# Antibody Fv substitutions against a Helicobacter FeoA-like protein

An arginine at the junction of a β-strand and a helix marked the binding site on the target, the ferrous iron transporter FeoA-like domain-containing protein from Helicobacter. All structures and all gains, losses and neutral effects described here were estimated by computation, not measured.

Target sequence: MTLYEGIEGQTYKIIQIKTPDETLAHRLLSLGLTKDSQIFLERFSSNKATLAIQINHSKLALRDSEAQIIIVEPL

Starting Fv: VH: QVQLVESGGGLIQPGGSLRLSCAASGFTVSSYDMSWVRQAPGKGLEWVSVIYTSGLTSYADSVKGRFTISRDNSKNTLYLQMNSLRAEDTAVYYCARDSDEPIVLAYWGQGTLVTVSS VL: QSALTQPPSASGSPGQSVTISCTGTSSDDEGMGNLSWYQQHPGKAPKLMIYEVSNRPSGVPDRFSGSKSGNTASLTVSGLQAEDEADYYCSSVSVKLEGYVFGGGTKLTVL

A model of the two together, with the target as the first chain:
């Protein structure tokens, strides 16, 4: 499943970043979004254009398009 | 070259309306998230509104219901319709383009001054 | 109150280093991982100096650096020059507010 399909308040394990765009993939990896990392989905914006996550004890916002390429499974 | 040129500012009485324009060049306005940011004289920066590439919009609470962000792709222009203006809306209004990947305001226009005064 | 707190002023002499702090003092959903820094000279538009905590856009000198520790981000200007005298704003993304949040700004004076 993608992170975008996730539920607020749930923790997921990252399986892979699925994109042909190597620059985007490298940027997301550099933010700590690596295979087997745990990601807490804190909330979506009301229009779901952005979402707040916690990764490696840091908070960051992602675009809906970024959440759609991050493949996860329930922890 | 990415350029953003704001226009439409001026002096208006409280309760009045103005429409700001931001002419974009060097990129297609519908391909990037676009924002308005304002700065009251001698004060800090305040985000006002965004239009996402999807066409979805968002507003700061201070302007919600009074301001409307829009774009005209045929003119490559971003707009801010400001209604029911108040003295606290007095500011320089900047048009800003978001980046492709990081969520950050990468490009800014030079601003247009809106003064709301009796 | 602002979710991002900056000192109102900072100063240093030419050639020295100055650090400007930006602290998220609320439990809001502002992403410190999205922390950016903008420079603004008087009468000019803001210019992006740092994005995602520590990255410099093309054309920004490497004497500008960013870092983060806990809930505090820092902009360090090394080799201070007269043209660095400006206002500096930190900014983050608020998913709750569906937009950007700016700190109150820091006026940097070069002595």
């Amino acid at each position: 499943m993608t992170l975008y399909e996730g539920i607020e308040g749930q923790t997921y394990k990252i399986i892979q970043i699925k994109t042909p765009d190597e620059t985007l993939a490298h940027r997301l990896l550099s933010l700590g979004l690596t295979k087997d990392s745990q990601i807490f989905l804190e909330r979506f914006s009301s229009n779901k254009a952005t979402l707040a996550i916690q990764i490696n004890h840091s908070k960051l916002a992602l675009r809906d398009s970024e959440a759609q390429i991050i493949i996860v499974e329930p922890l | 070259q990415v350029q953003l040129v704001e226009s439409g500012g001026g002096l208006i009485q409280p309760g009045g309306s103005l429409r700001l324009s931001c002419a974009a060049s060097g990129f297609t306005v519908s391909s990037y998230d676009m924002s308005w940011v304002r700065q009251a004289p001698g004060k800090g920066l305040e985000w006002v509104s965004v239009i996402y590439t999807s066409g979805l919009t968002s507003y700061a609470d201070s302007v919600k219901g009074r301001f409307t962000i829009s774009r005209d792709n045929s003119k490559n222009t971003l707009y801010l319709q400001m209604n029911s203006l108040r003295a606290e809306d007095t500011a320089v209004y900047y048009c800003a383009r978001d980046s492709d990947e990081p969520i950050v305001l990468a490009y800014w226009g030079q601003g247009t001054l809106v003064t709301v005064s009796s | 109150q602002s979710a991002l707190t900056q000192p109102p002023s900072a100063s240093g002499s030419p050639g020295q280093s100055v650090t400007i702090s930006c602290t998220g003092t609320s439990s809001d959903d502002e992403g410190m991982g999205n922390l950016s820094w903008y420079q603004q000279h008087p009468g000019k538009a803001p210019k992006l100096m740092i994005y995602e905590v520590s990255n410099r856009p093309s054309g920004v000198p490497d004497r500008f650096s960013g870092s983060k520790s806990g809930n505090t981000a820092s902009l360090t200007v090394s080799g201070l020059q007269a043209e660095d005298e400006a206002d500096y704003y930190c900014s983050s993304v608020s998913v709750k507010l569906e937009g950007y949040v700016f700190g109150g700004g820091t006026k940097l004076t070069v002595l």

Numbering is sequential along each chain. Antibody residues carry a VH or VL prefix, and unprefixed residues belong to the target.

That arginine, Arg63, initially formed salt bridges with VH Asp33 and VH Asp98 and hydrogen bonds with the CDR-H3 backbone. CDR-L1 ran along the strand from Lys59 to Ala61, while VL Val95 rested on the neighbouring strands. CDR-H2 met the loop around Asn47, and VL Glu52 paired with helical Arg27. Each variant was compared with the best design so far, termed the template.

## VH L56H and VL D28G/E30L/N34Q

Predicted affinity fell sharply with these substitutions. VL Gln34 preserved the asparagine's contacts with Leu60 and Ala61, and VH His56 additionally reached Ala49. However, VL Gly28 lost the backbone hydrogen bond to Lys59, and CDR-H3 lost backbone bonds to Arg63, suggesting a poorer fit along that strand.

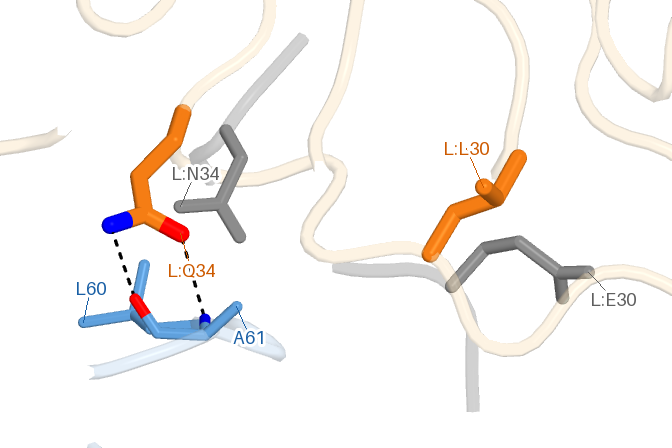
VL N34Q and E30L near Leu60 and Ala61, with old side chains gray, new ones orange and target residues blue. The close-ups each come from a single predicted structure, whose polar contacts are dashed; a bond that most other predictions lack is treated as absent in the text.

## VH E101R and VL S27G

This pair left predicted binding essentially unchanged. VH Glu101 had formed a salt bridge with Arg27 but lay near the like-charged Asp21. Arginine paired with Asp21 instead and still leaned on Leu24 and Arg27, so one ion pair may simply have replaced another. VL Ser27 had only grazed Lys59.

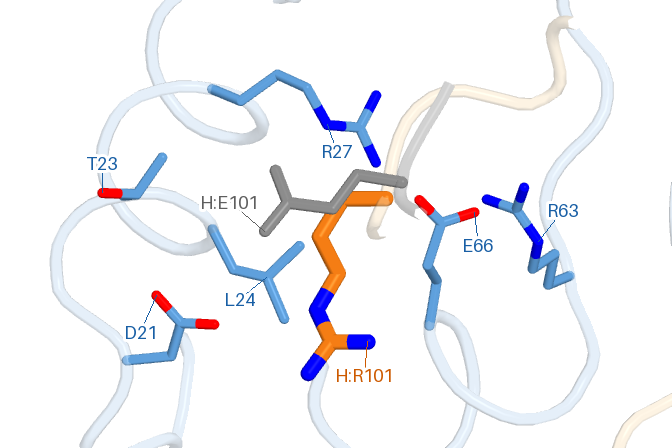
VH E101R among Asp21, Leu24, Arg27 and Arg63.

## VH D100E and VL D29E/E98L

The combination was expected to reduce affinity greatly. No reliable binding mode emerged, leaving the new contacts unknown. Both aspartates had been peripheral, whereas VL Glu98 had hydrogen-bonded to Ser46, which a leucine side chain cannot do.

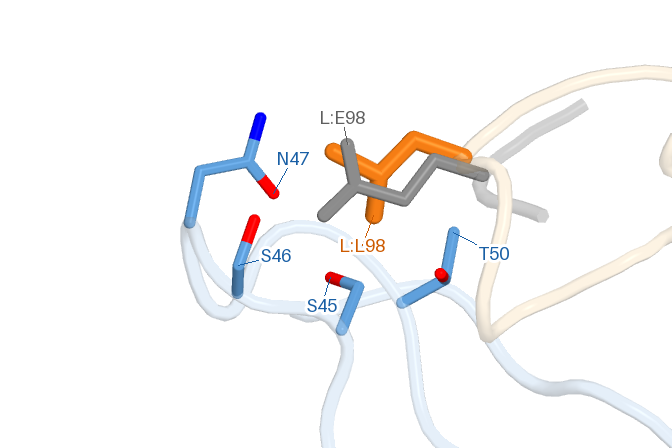
VL E98L beside Ser45, Ser46 and Asn47.

## VH E101Y and VL G31A

Predicted affinity rose with these two substitutions. VH Tyr101 gave up the Arg27 salt bridge but replaced the like-charge approach to Asp21 with a hydrogen bond. VL Ala31 settled against Lys59, Leu60 and Ala61, where glycine had made little contact, so its methyl group plausibly filled a gap. This variant became the template.

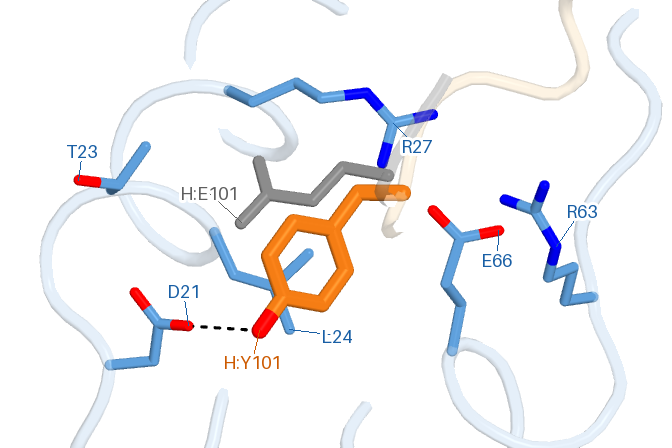
VH E101Y with Asp21, Leu24, Arg27 and Arg63.

## VH Y101W and VL A31V

Enlarging both residues was expected to hurt. VH Trp101, lacking the tyrosine hydroxyl, lost the hydrogen bond to Asp21, and its backbone bond to Arg27 also disappeared. VL Val31 touched the same residues as alanine, so its extra bulk reached nothing new.

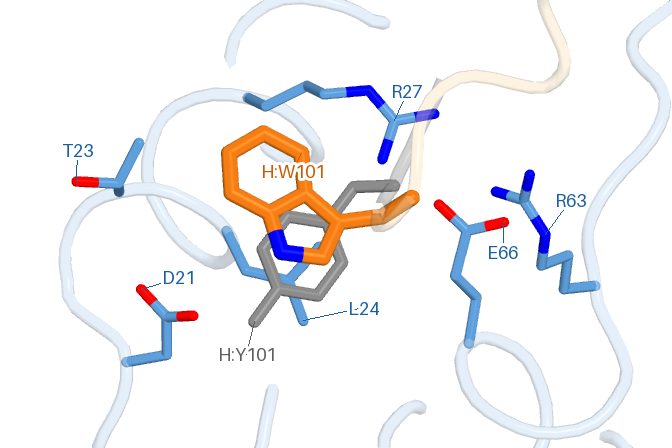
VH Y101W near Asp21, Leu24 and Arg27.

## VH L56Y and VL N34F

Predicted binding was strongly reduced, and the complex could not be modelled with confidence. VH Leu56 had rested on Asn47, and VL Asn34 had hydrogen-bonded to the Ala61 backbone. A phenyl ring cannot supply that bond and might also have crowded the strand.

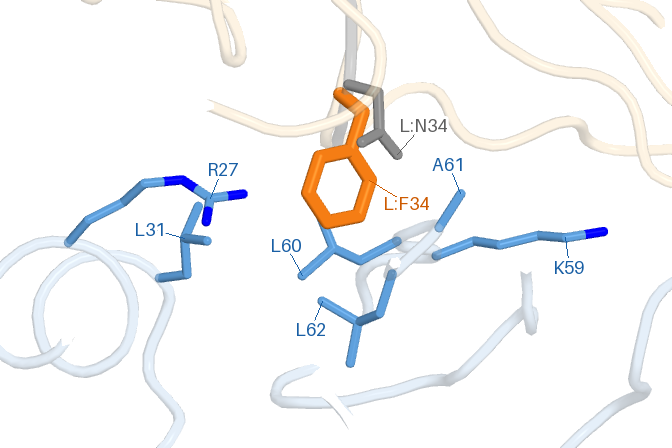
VL N34F, overlaid on the template's pose, near Lys59, Leu60, Ala61 and Leu62.

## VH L56K/P102A/I103P and VL K96A

This set caused a large drop in predicted affinity. VH Lys56 gained a salt bridge with Asp64 and a bond to the Asn47 backbone, while VL Ala96 lost touch with Arg43. The likelier damage lay in CDR-H3: VH Pro103 abandoned the isoleucine's seat on Ala61, Leu62 and Arg63, and VH Ala102 lacked the proline's backbone bond to Arg63.

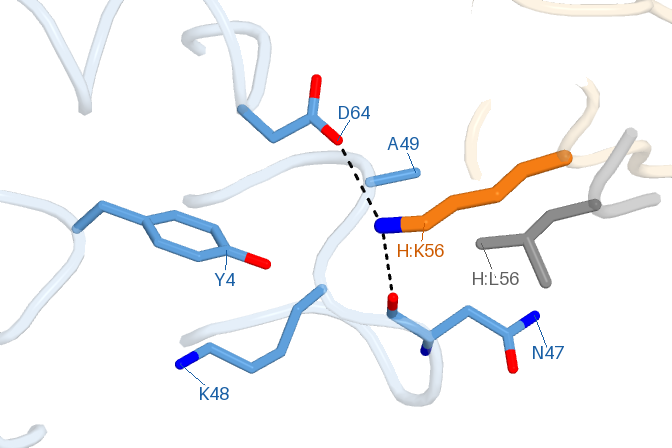
VH L56K beside Asn47, Lys48, Ala49 and Asp64.

## VH T57L and VL D29W/V95Y

These larger residues were expected to hurt considerably. VL Val95 had nestled among Arg43, Phe44, Ser45, Thr50, Leu51 and Ala52. Tyrosine retained only Arg43, Ala52 and a backbone bond to Thr50, suggesting that its ring fitted poorly. VH Leu57 and VL Trp29 found no stable partners.

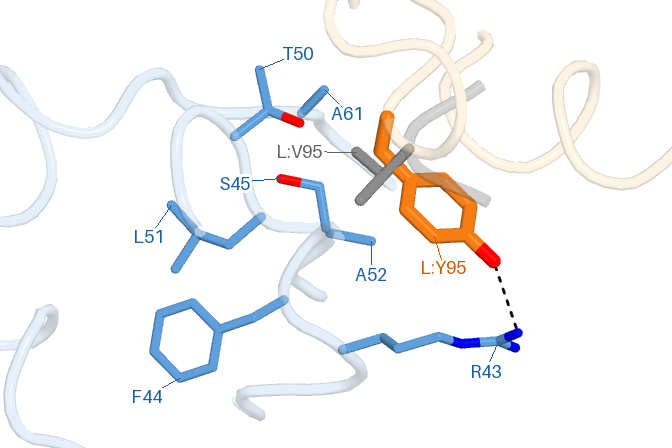
VL V95Y against Arg43, Thr50, Ala52 and their neighbours.

## VH D98Y and VL D28W/E98N

The predicted effect of this trio was roughly neutral. VH Tyr98 forfeited a salt bridge with Arg63, and VL Trp28 lost the backbone bond to Lys59. VL Asn98 kept a hydrogen bond to Ser46 and added Ser45. Either the lost interactions were dispensable or the gain offset them.

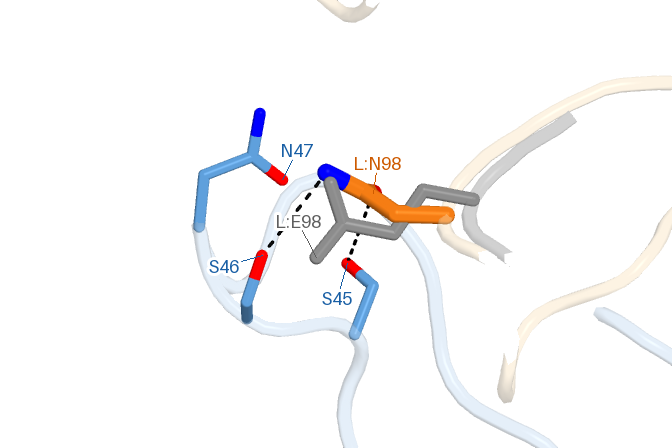
VL E98N next to Ser45, Ser46 and Asn47.

## VL D28E/E52S

Predicted affinity stayed about level. VL Glu28 maintained the backbone bond to Lys59. VL Ser52 lost the Arg27 salt bridge and most contact with Leu31, implying that this ion pair was not essential here.

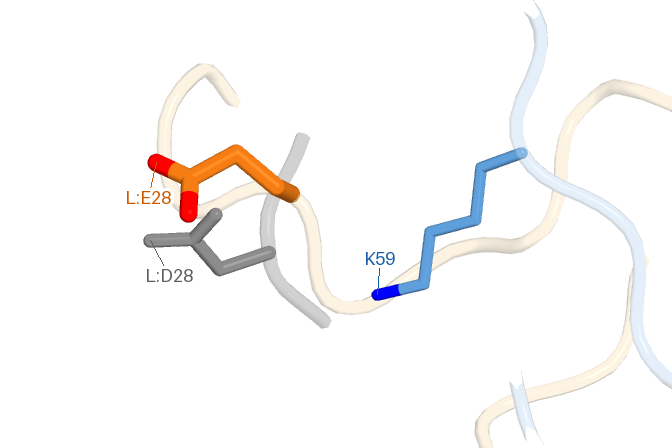
VL D28E near Lys59.

## VH L56K/I103F and VL E98D

Together, these substitutions were expected to enhance affinity. VH Lys56 again reached Asp64 and the Asn47 backbone, now with CDR-H3 still seated. VH Phe103 kept the isoleucine's contacts with Ala61, Leu62 and Arg63 and extended to Thr50. These gains apparently outweighed lost hydrogen bonds, including those between VL Glu98 and Ser46. All three substitutions entered the template.

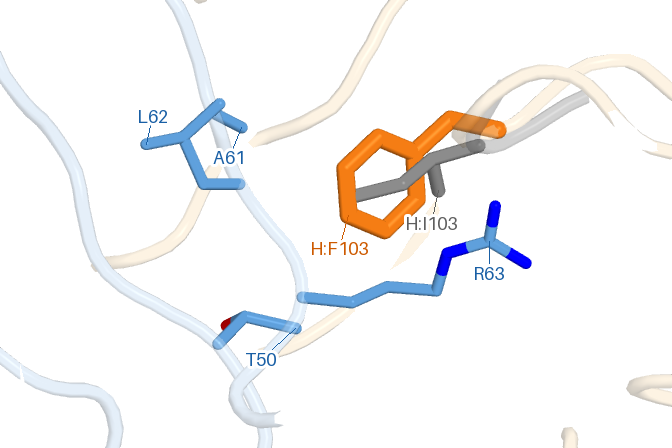
VH I103F against Thr50, Ala61, Leu62 and Arg63.

## VL D29V/A31G

This pair reduced predicted binding. Returning to VL Gly31 removed the packing against Lys59, Leu60 and Ala61, and VL Asp28 lost its backbone bond to Lys59. Because VL Asp29 had scarcely engaged the target, the missing methyl group was the more probable cause.

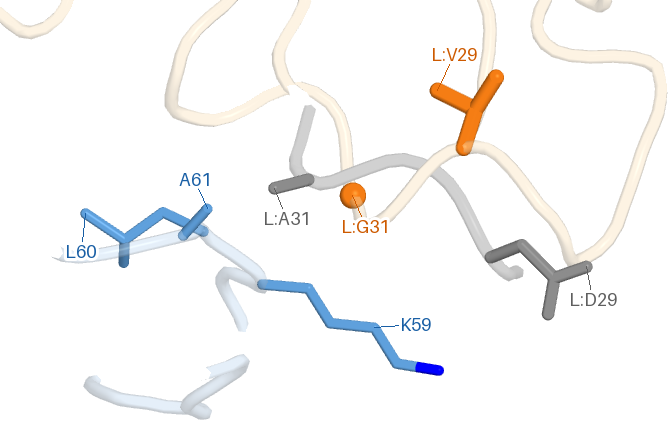
VL A31G and D29V near Lys59, Leu60 and Ala61.

## VH Y52Q and VL V93M/D98Y

Predicted affinity fell steeply for this variant. VH Gln52 traded the tyrosine's Thr50 contact for hydrogen bonds to Asp64 and the Ala49 backbone. VL Met93 reached Thr50, and VL Tyr98 covered Arg43, Phe44 and Ser45. Meanwhile, VL Val95 lost Phe44 and Thr50, and VH Lys56 lost its Asn47 bond, so the newcomers may have displaced better-fitting neighbours.

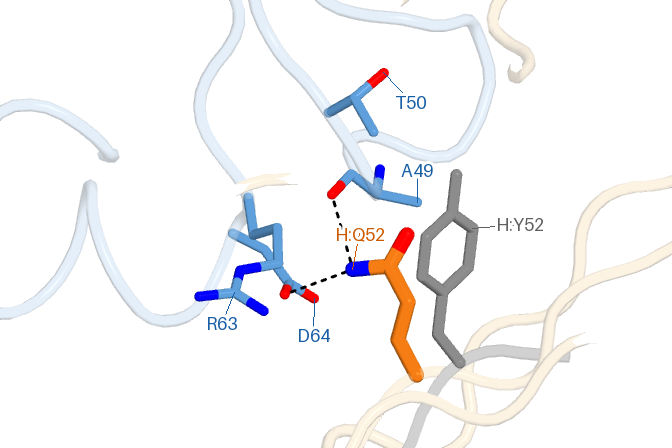
VH Y52Q among Ala49, Thr50, Arg63 and Asp64.

## VH Y101W and VL D29Q/G33Y/D98R

A large reduction in affinity was predicted here. VL Tyr33 hydrogen-bonded to Glu42 and spread over Ala52 and Lys59 to Ala61, but lacked the glycine's main-chain pairing with Lys59. VH Trp101 added Leu31, and VL Arg98 bonded to Ser46. The added side-chain contacts perhaps could not replace that pairing.

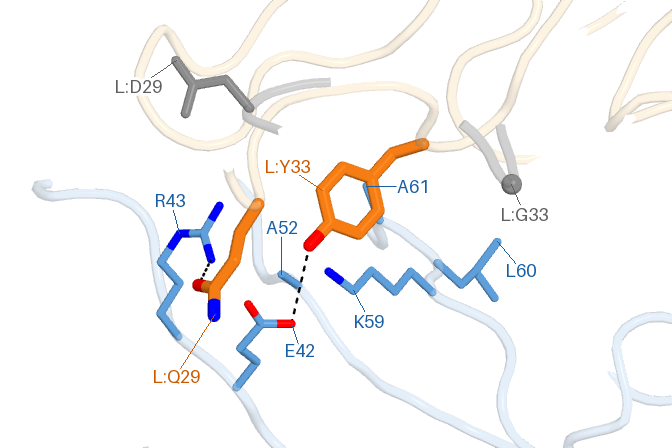
VL G33Y and D29Q near Glu42, Ala52 and Lys59, with the template overlaid on the new pose.

## VL D29Y/E30W/N34I/K96Y

These substitutions were expected to reduce affinity substantially. VL Ile34 lost the asparagine's bond to the Ala61 backbone and most of its packing, a plausible cause. VL Tyr29 and VL Trp30 remained peripheral, and a new hydrogen bond from VL Tyr96 to Glu42 did not compensate.

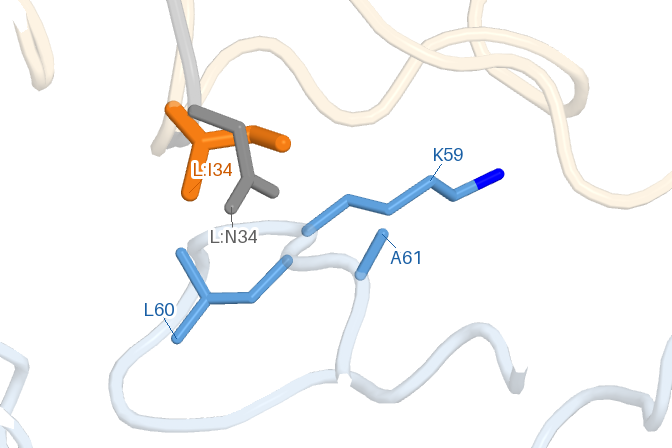
VL N34I beside Lys59, Leu60 and Ala61.

## VH S54N and VL D29V/E30V/K96A

Predicted binding was improved by this set. VH Asn54 hydrogen-bonded to Asp64, which the shorter serine had only approached. VL Ala96 retained contact with Arg43 without placing a positive charge beside it, and both valines stayed marginal to Lys59. The new bond and reduced repulsion were plausible contributors, though neither was isolated. This variant became the template.

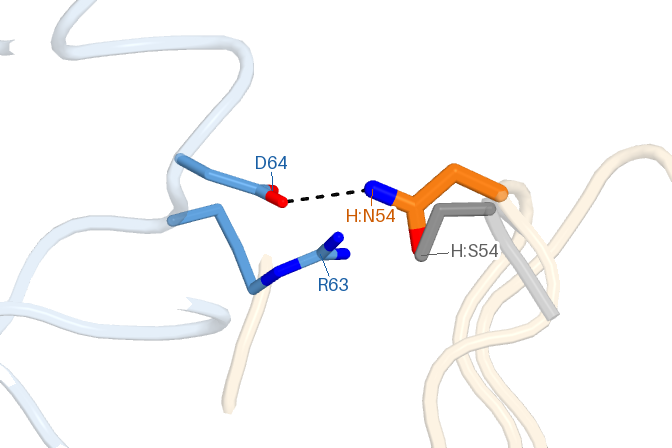
VH S54N near Arg63 and Asp64.

## VH K56V and VL E52A/A96W

This combination sharply lowered predicted affinity, and the pose shifted. VH Val56 merely rested on Asn47, losing the lysine's Asp64 salt bridge and its bonds to the Asn47 and Lys48 backbone. VL Ala52 lost the Arg27 salt bridge, and VL Trp96 hardly reached Arg43. Since VL E52S had been tolerated, the lysine was the stronger suspect.

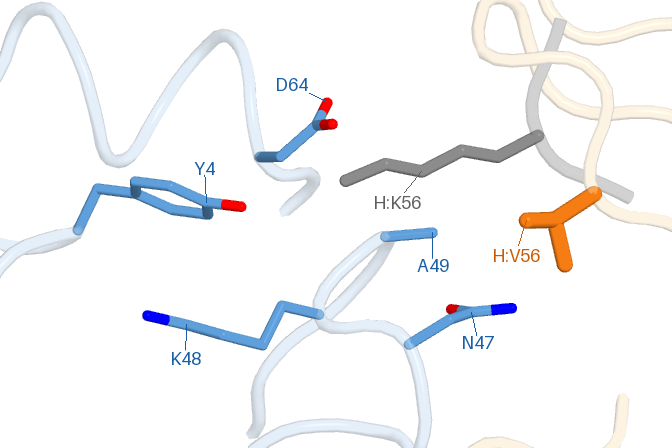
VH K56V with Asn47, Lys48, Ala49 and Asp64.

## VH K56D/F103H and VL A96K

These changes were expected to hurt severely. VH Asp56 made no lasting contact, consistent with repulsion from Asp64. The smaller, more polar VH His103 kept Arg63 but lost Thr50, Ala61 and Leu62. VL Lys96 lost contact with Arg43.

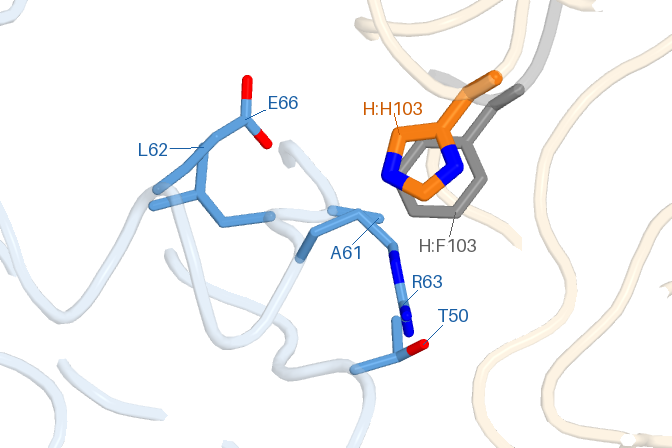
VH F103H near Thr50, Ala61, Leu62 and Arg63.

## Final design and preferences of the site

The best design carried VH S54N/L56K/E101Y/I103F and VL D29V/E30V/G31A/K96A/E98D. Its interface was modelled with confidence, and its predicted binding was far better than that of the starting Fv.

Final Fv: VH: QVQLVESGGGLIQPGGSLRLSCAASGFTVSSYDMSWVRQAPGKGLEWVSVIYTNGKTSYADSVKGRFTISRDNSKNTLYLQMNSLRAEDTAVYYCARDSDYPFVLAYWGQGTLVTVSS VL: QSALTQPPSASGSPGQSVTISCTGTSSDVVAMGNLSWYQQHPGKAPKLMIYEVSNRPSGVPDRFSGSKSGNTASLTVSGLQAEDEADYYCSSVSVALDGYVFGGGTKLTVL

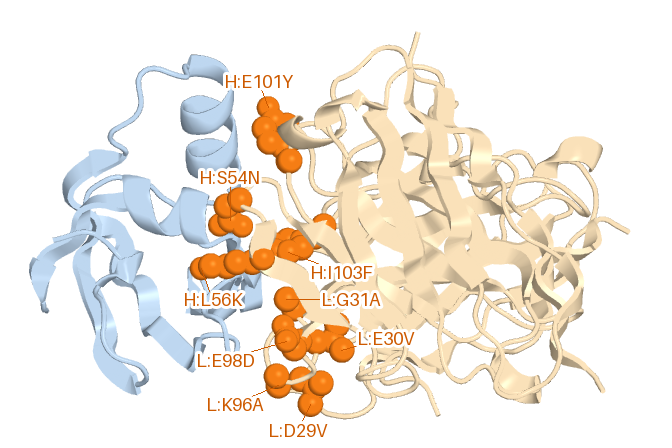
The final complex, with the target pale blue, the Fv pale orange and side chains differing from the start as orange spheres.

Because substitutions came in groups, preferences at single positions remained inferences. Around Arg63, the predictions favored a sizeable hydrophobic residue, VH Phe103, covering Thr50, Ala61 and Leu62, alongside the salt bridge from VH Asp33, which was never varied. Asp64 and the nearby loop backbone suited hydrogen-bond donors: a long, positive VH Lys56 and the amide of VH Asn54. VH Tyr101 suited the Arg27 helix, although arginine appeared tolerable there.

On the strands, the predictions favored compact residues: VL Ala31 for close packing, VL Gly33 for main-chain pairing with Lys59, VL Asn34 for the Ala61 backbone, and VL Val95 for the surface between Arg43 and Ala52. They argued against bulkier residues at these positions, proline or histidine in place of VH Phe103, and a negative charge facing Asp64. Extra contacts generally failed to help where close packing or backbone hydrogen bonds were lost.